Mutations in an antibody Fv designed against an Anaerovibrio cation transporter

A tyrosine, the only aromatic residue of the site, lies beside a methionine in a loop of the target, a cation transporter from Anaerovibrio (possibly a single domain of it). All structures and binding outcomes here were computed, and none was measured.

Target sequence: MKKNIKLDGLDCAVCAGKMEDGISKLEGVKSCKISYMSQRMIIDVEDGSYDTVMKSAKKIIHDLEPDVIING

Starting Fv: VH: QVQLVESGGGVVQPGRSLRLSCAASGFTFSRYNMHWVRQAPGKGLEWVAVILSSGGSTSYIESVKGRFTISRDNSKNTLYLQMNSLRVEDTAVYYCALNGIGSSGSLSNWGQGTLVTVSS VL: DVVMTQSPLSLAVTLGQPASISCRSTQSLLLDEGESALNWFQQRPGQSPRRLIYKGSHLASGVPDRFSGSESGTDFTLKISRVEAEDVGLYYCMQTFENTPTFGQGTKVEIK

The predicted pose of the binder on its target:
Amino acid sequence: MKKNIKLDGLDCAVCAGKMEDGISKLEGVKSCKISYMSQRMIIDVEDGSYDTVMKSAKKIIHDLEPDVIING
Amino acid sequence: QVQLVESGGGVVQPGRSLRLSCAASGFTFSRYNMHWVRQAPGKGLEWVAVILSSGGSTSYIESVKGRFTISRDNSKNTLYLQMNSLRVEDTAVYYCALNGIGSSGSLSNWGQGTLVTVSS
Amino acid sequence: DVVMTQSPLSLAVTLGQPASISCRSTQSLLLDEGESALNWFQQRPGQSPRRLIYKGSHLASGVPDRFSGSESGTDFTLKISRVEAEDVGLYYCMQTFENTPTFGQGTKVEIK
């Protein structure tokens, strides 16, 4: 299933690339795209994996950009 | 009132360099992402590069990577584009433009442009 | 990269009549319900571009309300309800959803 998640305060192109790369490697993630331009994460996850993936994805995002607010 | 004034365009031979400047006023420059957009004569608009408000993060179209460097000096309210190894296909009017953080890249204000002509 | 396709590329309109320009994206630009990362610009002859519409349908400050933007899925439309002489020029859509913003090819509007 595919989700559009707002990443409020994302303001780093390099960080967005590192987040995208790390999250794309998580088990249960079919694809992940992160745009610093629109401040969005488009994540496609295997059914039943969303809560586990999002817990890990939030940690990856906050390790790189602790002030980003994840609305999803 | 937001004002953006580009300068530094001119006629140069292929392989040479130019540096463009964009002088900004009427807004808090350090709080805006700054972009370069170009338009070849008689052609459409092409996005070239962005530098984020902090000045540490940049992105470019593929055709200029390694040749062009976008930079900013927030103490001087000035945006720059260093263009090296210029090619005939870089001939264009170059515009600076801005967007606010959180505006999803909407280019709210544009300068008047500066013409770069690359010809032998 | 996201490809933006405009149609028509050239449009001749009669003064006072409506005009409509279409722009299609190769993927969703949706930010929130009713808002997309899609912008419209006008470039009058010999001038720099000026923003008309942002977020798909929001009128930029100082732009006359005869301009409007709408969307359906990945199809976007700029409308001019009553064309005036000053509306001659080039019109571009631009997506800013992805990290590499892209423009449509442009639409030239002329008075016939």
């Amino acid at each position: 299933m595919k989700k559009n998640i707002k990443l409020d305060g994302l303001d780093c192109a390099v960080c967005a690339g590192k987040m995208e790369d790390g999250i794309s490697k998580l088990e249960g993630v079919k694809s992940c795209k992160i745009s610093y331009m629109s401040q969005r994460m488009i994540i496609d996850v295997e059914d039943g994996s969303y809560d586990t993936v999002m817990k890990s994805a939030k940690k990856i995002i906050h390790d790189l950009e602790p002030d980003v607010i994840i609305n999803g | 009132q937001v004002q953006l004034v580009e300068s530094g365009g001119g006629v140069v031979q292929p392989g040479r360099s130019l540096r463009l400047s964009c002088a900004a006023s009427g807004f808090t420059f350090s709080r805006y992402n700054m972009h370069w957009v170009r338009q070849a004569p008689g052609k459409g608009l092409e996005w070239v590069a962005v530098i984020l408000s902090s000045g540490g993060s940049t992105s470019y179209i593929e055709s200029v990577k390694g040749r062009f460097t976008i930079s900013r000096d927030n103490s001087k309210n000035t945006l720059y584009l260093q263009m090296n190894s210029l090619r005939v296909e870089d001939t264009a009017v170059y515009y600076c433009a801005l967007n606010g953080i959180g505006s999803s890249g909407s280019l709210s204000n544009w300068g008047q442009g500066t013409l770069v002509t690359v010809s032998s | 990269d996201v490809v933006m396709t405009q149609s028509p590329l050239s449009l001749a309109v009669t003064l006072g009549q409506p005009a409509s320009i279409s722009c299609r994206s190769t993927q969703s630009l949706l930010l929130d319900e009713g808002e997309s990362a899609l912008n419209w610009f006008q470039q009058r002859p010999g001038q720099s571009p000026r923003r008309l519409i942002y977020k798909g349908s929001h009128l930029a400050s100082g732009v006359p309300d005869r301009f409007s933007g709408s969307e359906s899925g990945t199809d976007f439309t700029l409308k001019i309800s009553r064309v005036e002489a000053e509306d001659v020029g080039l019109y571009y859509c631009m997506q800013t959803f992805e990290n590499t913003p892209t423009f449509g090819q442009g639409t030239k509007v002329e008075i016939k």

Numbering is sequential along each chain. Binder residues are marked HC (heavy chain) or LC (light chain), and unmarked residues belong to the target. In the starting model, HC CDR2 lay against Asp11, Cys12, Ala13 and Tyr36, LC CDR3 ran along Ile34 to Ser38, and LC CDR1 reached Asn4 and Arg40. Each round was built on, and compared with, the best design so far.

In round 1, HC Leu52Val + HC Ile101Val + LC Leu31Asn sent computed binding sharply down. HC Leu52 had packed against Asp11 and Tyr36, and LC Leu31 against Arg40, while HC Ile101 had no stable contact. Shortening one leucine and making the other polar may have weakened both patches, but the variant could not be placed reliably.

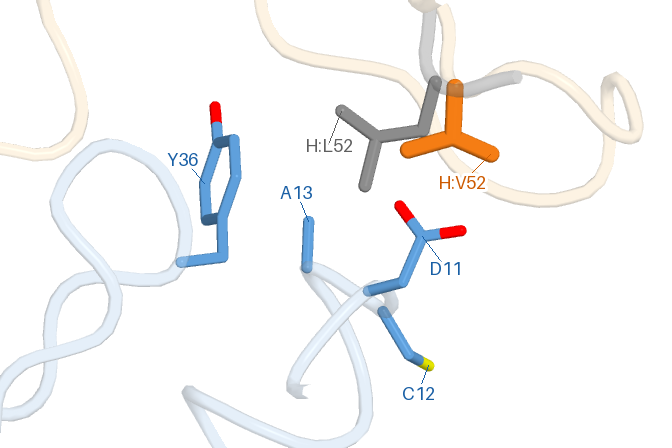
HC Leu52Val is overlaid on the earlier pose near Asp11 and Tyr36, with the old side chain gray, the new one orange and target residues blue. Dashes in these pictures mark polar contacts in a single prediction; the text counts only contacts that most of the models share.

Round 2, HC Ser53Gly + HC Ile101Phe + HC Gly105Ile, was predicted to be harmful. HC Ser53 had only grazed Asp11, and HC Gly105 Met37. These faint contacts did not explain the loss, and the new pose was uncertain.

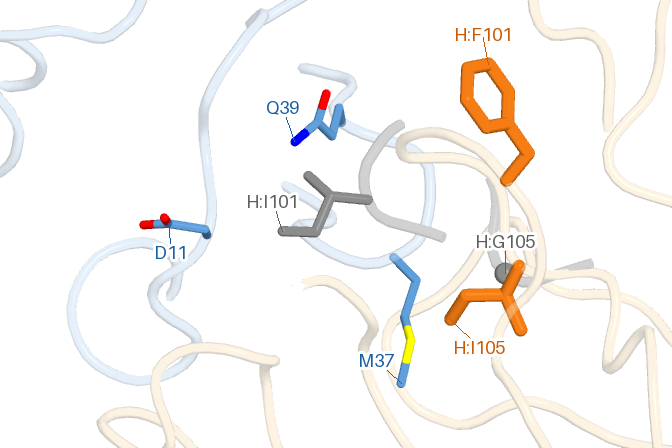
HC Gly105Ile and HC Ile101Phe are shown with Asp11, Met37 and Gln39.

The calculation strongly disfavored round 3, HC Ser53Asp + HC Gly105Lys + LC Leu31Arg. No dependable pose emerged. In the earlier geometry, the aspartate would lie near Asp11 and the arginine near Arg40, so repulsion between like charges was plausible at both.

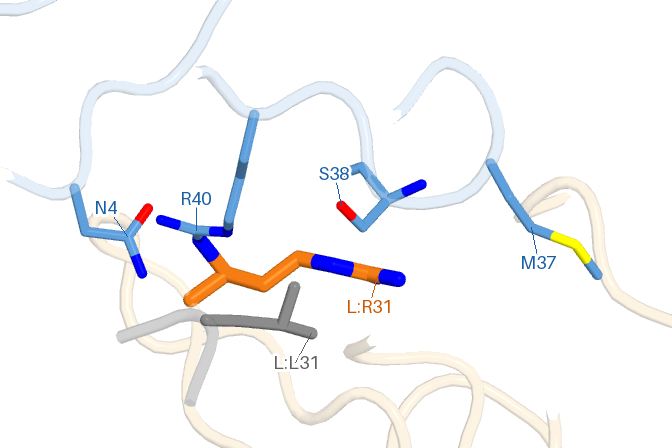
LC Leu31Arg is shown with Asn4, Ser38 and Arg40.

With LC Leu30Phe + LC Leu31Tyr + LC Asp32Leu in round 4, computed binding went down. Backbone hydrogen bonds from LC 30 to Asn4 and LC 31 to Arg40 could in principle survive substitution, but leucine could not replace the salt bridge from LC Asp32 to Arg40. This may have mattered, although the pose was unresolved.

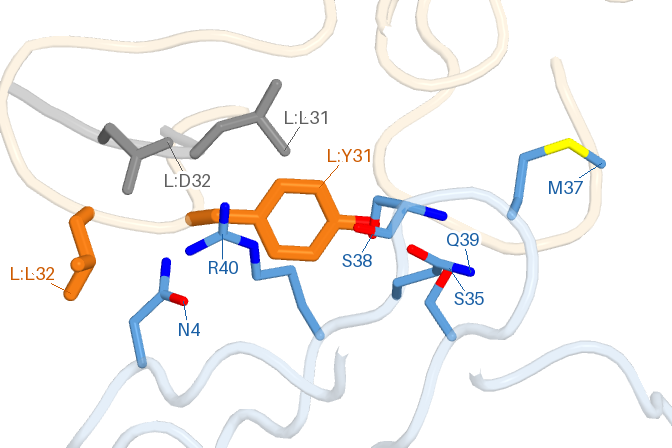
LC Leu31Tyr and LC Asp32Leu are overlaid on the earlier pose near Asn4 and Arg40.

Round 5 brought HC Val50Leu + HC Ser57Thr + HC Gly102Leu, predicted to be very damaging. HC Val50 had rested on Tyr36, and HC Ser57 had packed against Cys12 while hydrogen bonding to the Ala13 backbone. Extra bulk might have crowded either spot, but there was no trustworthy model to check.

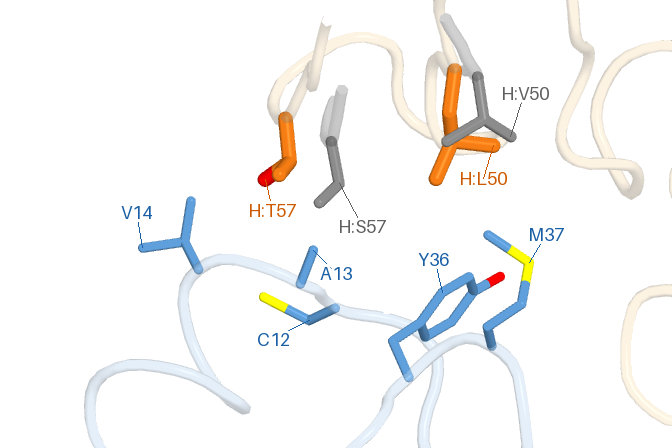
HC Ser57Thr and HC Val50Leu are shown with Cys12, Ala13 and Tyr36.

Computed binding fell steeply in round 6, with LC Leu31Trp + LC Asp32Asn + LC Phe97Ile. LC Phe97 had covered Ser38, Arg40 and Ile42. Removing its ring and the charge at LC 32, while enlarging LC 31, probably disturbed the surroundings of Arg40, though the placement was unreliable.

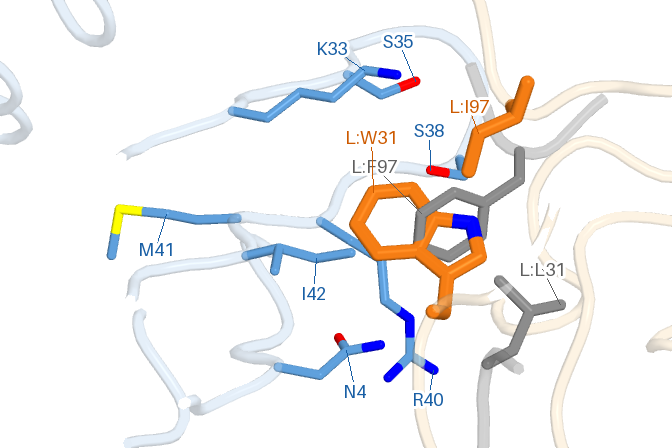
LC Phe97Ile and LC Leu31Trp are shown with Ser38, Arg40 and Ile42.

In round 7, HC Leu52Gln + HC Ser57Thr + HC Gly102Ser was disfavored by the calculation. Glutamine would offer Tyr36 a more polar surface than leucine had. Threonine at HC 57 was shared with round 5, but its effect was never isolated, and this pose was also doubtful.

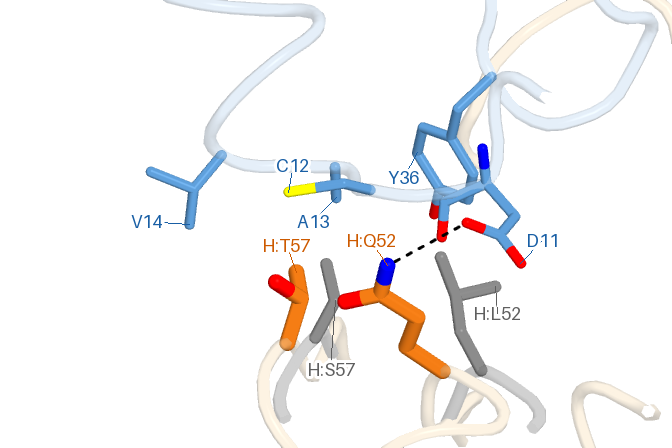
HC Leu52Gln and HC Ser57Thr are shown with Asp11, Cys12, Ala13 and Tyr36.

HC His35Arg + HC Ser59Asn + LC Phe97Arg, in round 8, was predicted to be severely harmful. HC His35 had packed on Met37, and HC Ser59 had hydrogen bonded to Tyr36. No convincing pose was obtained, but arginines seemed ill suited to the nonpolar Met37 and to the patch beside Arg40 and Ile42.

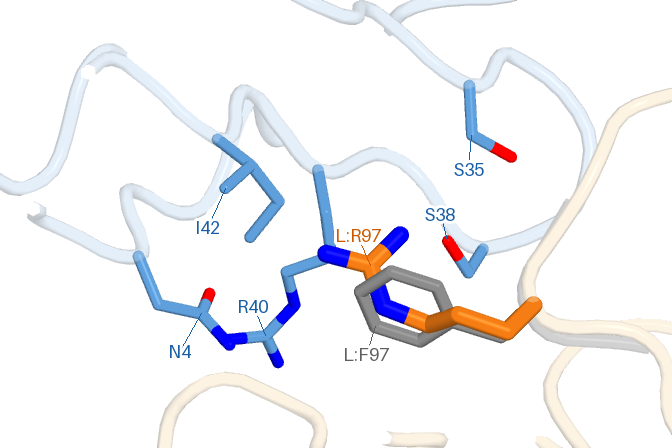
LC Phe97Arg is overlaid on the earlier pose near Ser38, Arg40 and Ile42.

Round 9, HC Gly102Ile + HC Gly105Pro + LC Leu30Val, was predicted to be tolerated, leaving computed binding about level. The proline packed against Met37 and the isoleucine brushed it, while LC Asn99 lost a backbone hydrogen bond to Tyr36. LC Val30 kept the bond to Asn4, as expected for a contact made by the backbone. The starting design remained the best design so far.

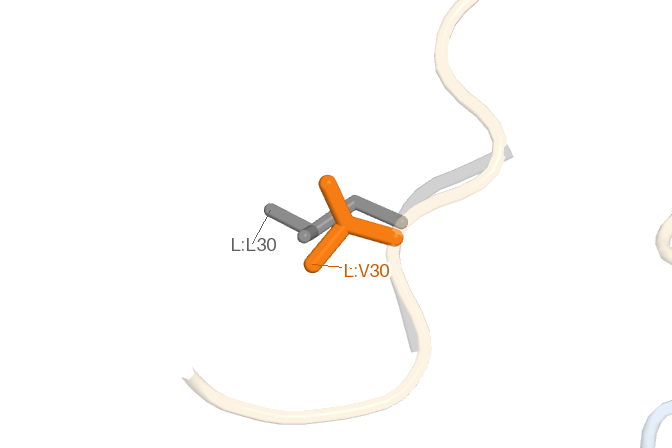
LC Leu30Val is shown, with no target residue near enough to draw.

Round 10 combined HC His35Tyr + HC Ser57Asp + HC Thr58Ala, and computed binding declined. The mutations enlarged the residue against Met37, put a charge where serine had bonded to Ala13, and trimmed a marginal neighbor of Ala13. With the pose uncertain, the cause stayed open.

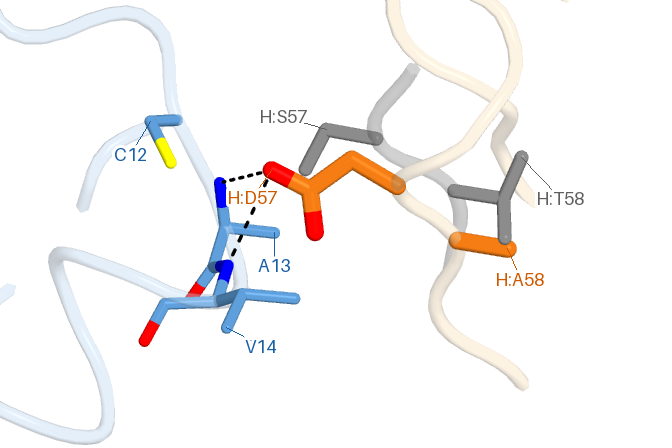
HC Ser57Asp and HC Thr58Ala are shown with Cys12, Ala13 and Val14.

In round 11, HC Ser53Arg + HC Ser104Ala + LC Asn99Met was heavily disfavored. Both serines had made only glancing contacts, whereas LC Asn99 had hydrogen bonded to Ser35 and the backbones of Ile34, Tyr36 and Met37. Methionine cannot reproduce that network, a likely cost, although no reliable pose confirmed it.

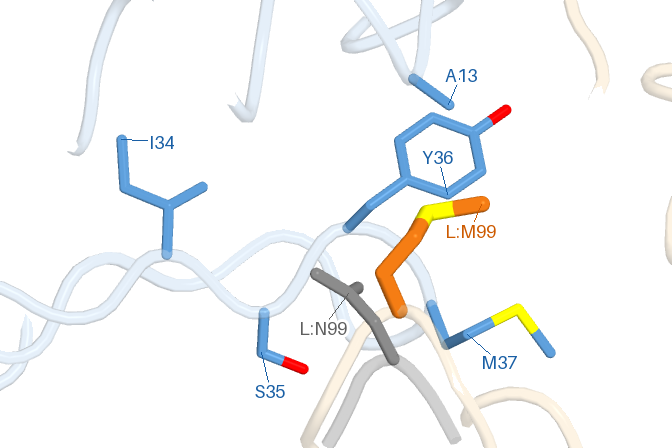
LC Asn99Met is shown with Ile34, Ser35, Tyr36 and Met37.

In round 12, HC Asn33Phe + HC Ile101Lys + LC Asp32Glu sent computed binding sharply up. Where asparagine had scarcely reached Asp11, HC Phe33 packed on both Asp11 and Tyr36. LC Glu32 preserved the Arg40 salt bridge, HC Lys101 made no stable contact, and the HC Ser53 backbone gained a hydrogen bond to Asp11. Packing of HC Val50 on Tyr36 and LC Phe97 on Arg40 was lost, as was the LC Asn99 backbone bond to Tyr36. The added ring offered a plausible explanation but was not tested alone. All three mutations were carried forward.

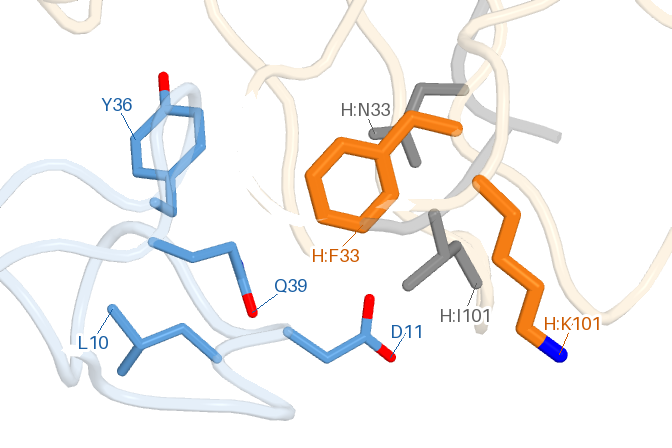
HC Asn33Phe and HC Ile101Lys are shown with Asp11, Tyr36 and Gln39.

Round 13, HC Gly55Arg + LC Leu30Gln + LC Thr96Ser, was predicted to be advantageous. HC Arg55 packed against Cys12, where glycine had offered no lasting contact, perhaps extending the covered surface. LC Gln30 retained the backbone bond to Asn4, LC Ser96 stayed at the fringe of Met37 and Ser38, and LC Phe97 gained packing on Ser38. This variant became the best design so far.

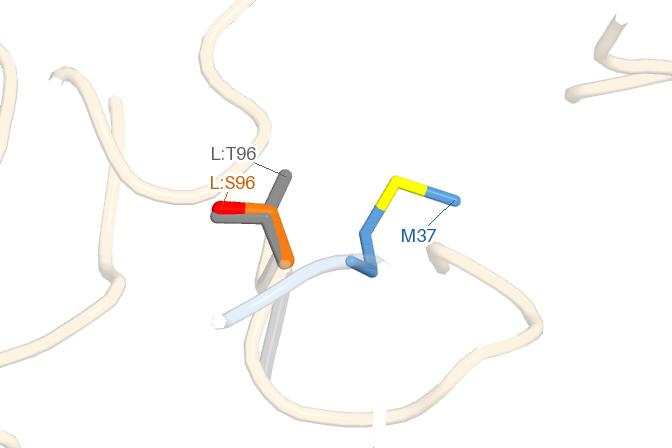
LC Thr96Ser is shown with Met37.

Round 14, HC Gly102Arg + HC Ser104Ala + LC Asn99Asp, was predicted to be damaging. HC Arg102 found no steady partner, and HC Ala104 packed on Ser38. LC Asp99 kept most of the asparagine's contacts but lost the bond to the Ile34 backbone. Aspartate lacks the amide that can donate to a backbone carbonyl, which may explain the decline.

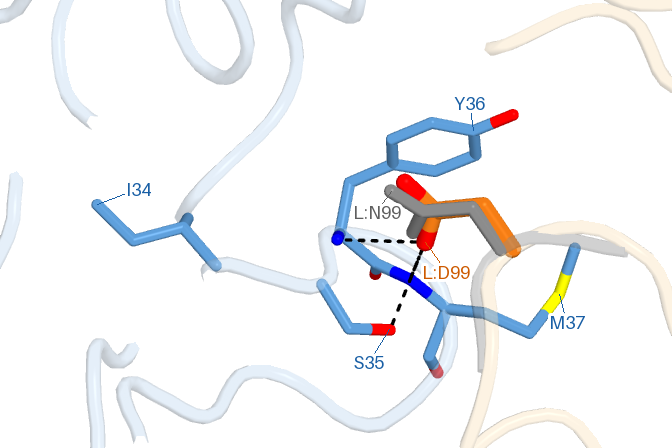
LC Asn99Asp is shown with Ile34, Ser35, Tyr36 and Met37.

With HC Leu52Ile + HC Gly105Glu + LC Phe97Leu in round 15, computed binding dropped greatly. HC Ile52 kept the leucine's packing on Asp11, Cys12 and Tyr36 and added Ala13. However, HC Glu105 lost the backbone hydrogen bond that glycine had by then formed with Met37, and LC Leu97 no longer packed on Ser38. Backbone bonds from HC Ser53 and HC Ser54 to Asp11 disappeared, as did the HC Ser59 bond to Tyr36. New contacts, including a salt bridge from HC Arg55 to Glu65, apparently did not compensate.

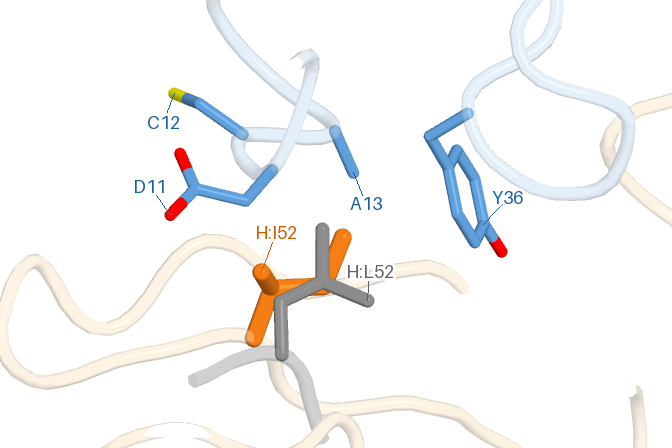
HC Leu52Ile is shown with Asp11, Cys12, Ala13 and Tyr36.

The calculation strongly disfavored round 16, HC Leu52Tyr + HC Gly105Glu + LC Ser96Asp. HC Tyr52 packed on Ala13 and Tyr36 but left Asp11 and Cys12, and LC Asp96 remained peripheral. HC Ser53 lost its bonds to Asp11, HC Ser54 rearranged its own, and LC Glu32 gained a salt bridge to Lys6. As in round 15, HC Glu105 lacked the Met37 bond and the hold on Asp11 loosened, but the effects of HC 52 and HC 105 could not be separated.

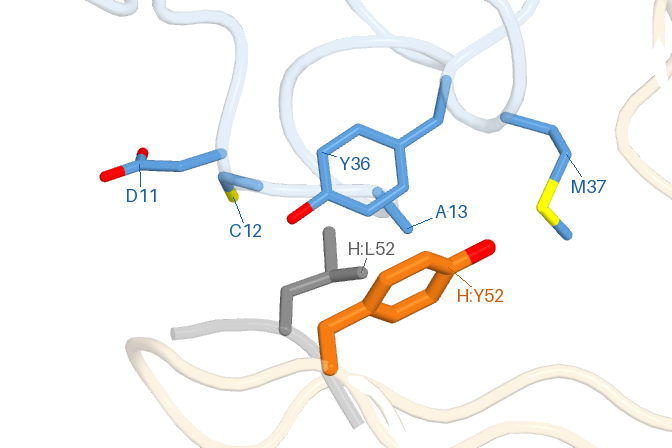
HC Leu52Tyr is shown with Asp11, Cys12, Ala13 and Tyr36.

The best design overall came from round 13 and carried HC Asn33Phe + HC Gly55Arg + HC Ile101Lys + LC Leu30Gln + LC Asp32Glu + LC Thr96Ser. Its computed binding was far above that of the start, and its interface was predicted with moderate confidence.

Final Fv: VH: QVQLVESGGGVVQPGRSLRLSCAASGFTFSRYFMHWVRQAPGKGLEWVAVILSSRGSTSYIESVKGRFTISRDNSKNTLYLQMNSLRVEDTAVYYCALNGKGSSGSLSNWGQGTLVTVSS VL: DVVMTQSPLSLAVTLGQPASISCRSTQSLQLEEGESALNWFQQRPGQSPRRLIYKGSHLASGVPDRFSGSESGTDFTLKISRVEAEDVGLYYCMQSFENTPTFGQGTKVEIK

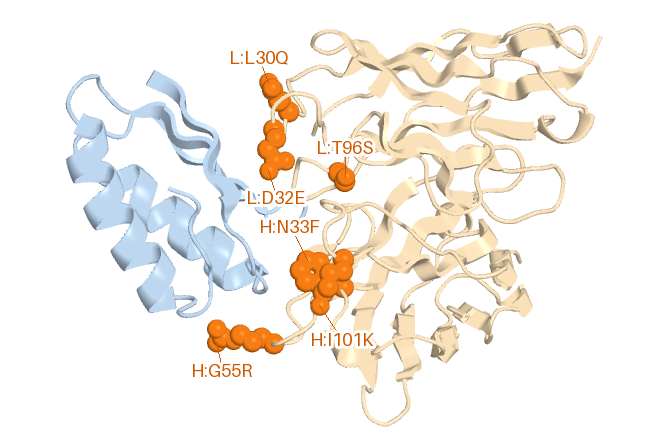
The final complex is shown with the target pale blue, the binder pale orange and the side chains that differ from the start as orange spheres.

The predictions favored a binder that held both target loops and Arg40, although no mutation was tested singly. Around Asp11 and Cys12, they favored packing from HC Phe33, HC Leu52 and HC Arg55, with small hydroxyl residues bonding to Asp11 (HC Ser53 and HC Ser54) and Ala13 (HC Ser57). The Tyr36 loop was best served by an amide at LC 99, serine at HC 59, and HC His35 and LC Pro101 against Met37, with glycine or proline at HC 105. Around Arg40, the preferred set was leucine at LC 31, an acid at LC 32, and phenylalanine at LC 97 over Ser38 and Ile42. LC 30, bonded through its backbone, accepted several side chains. The predictions argued against like charges beside Asp11 or Arg40, large or charged residues at HC 105, and replacing HC Leu52, LC Leu31, LC Phe97 or LC Asn99.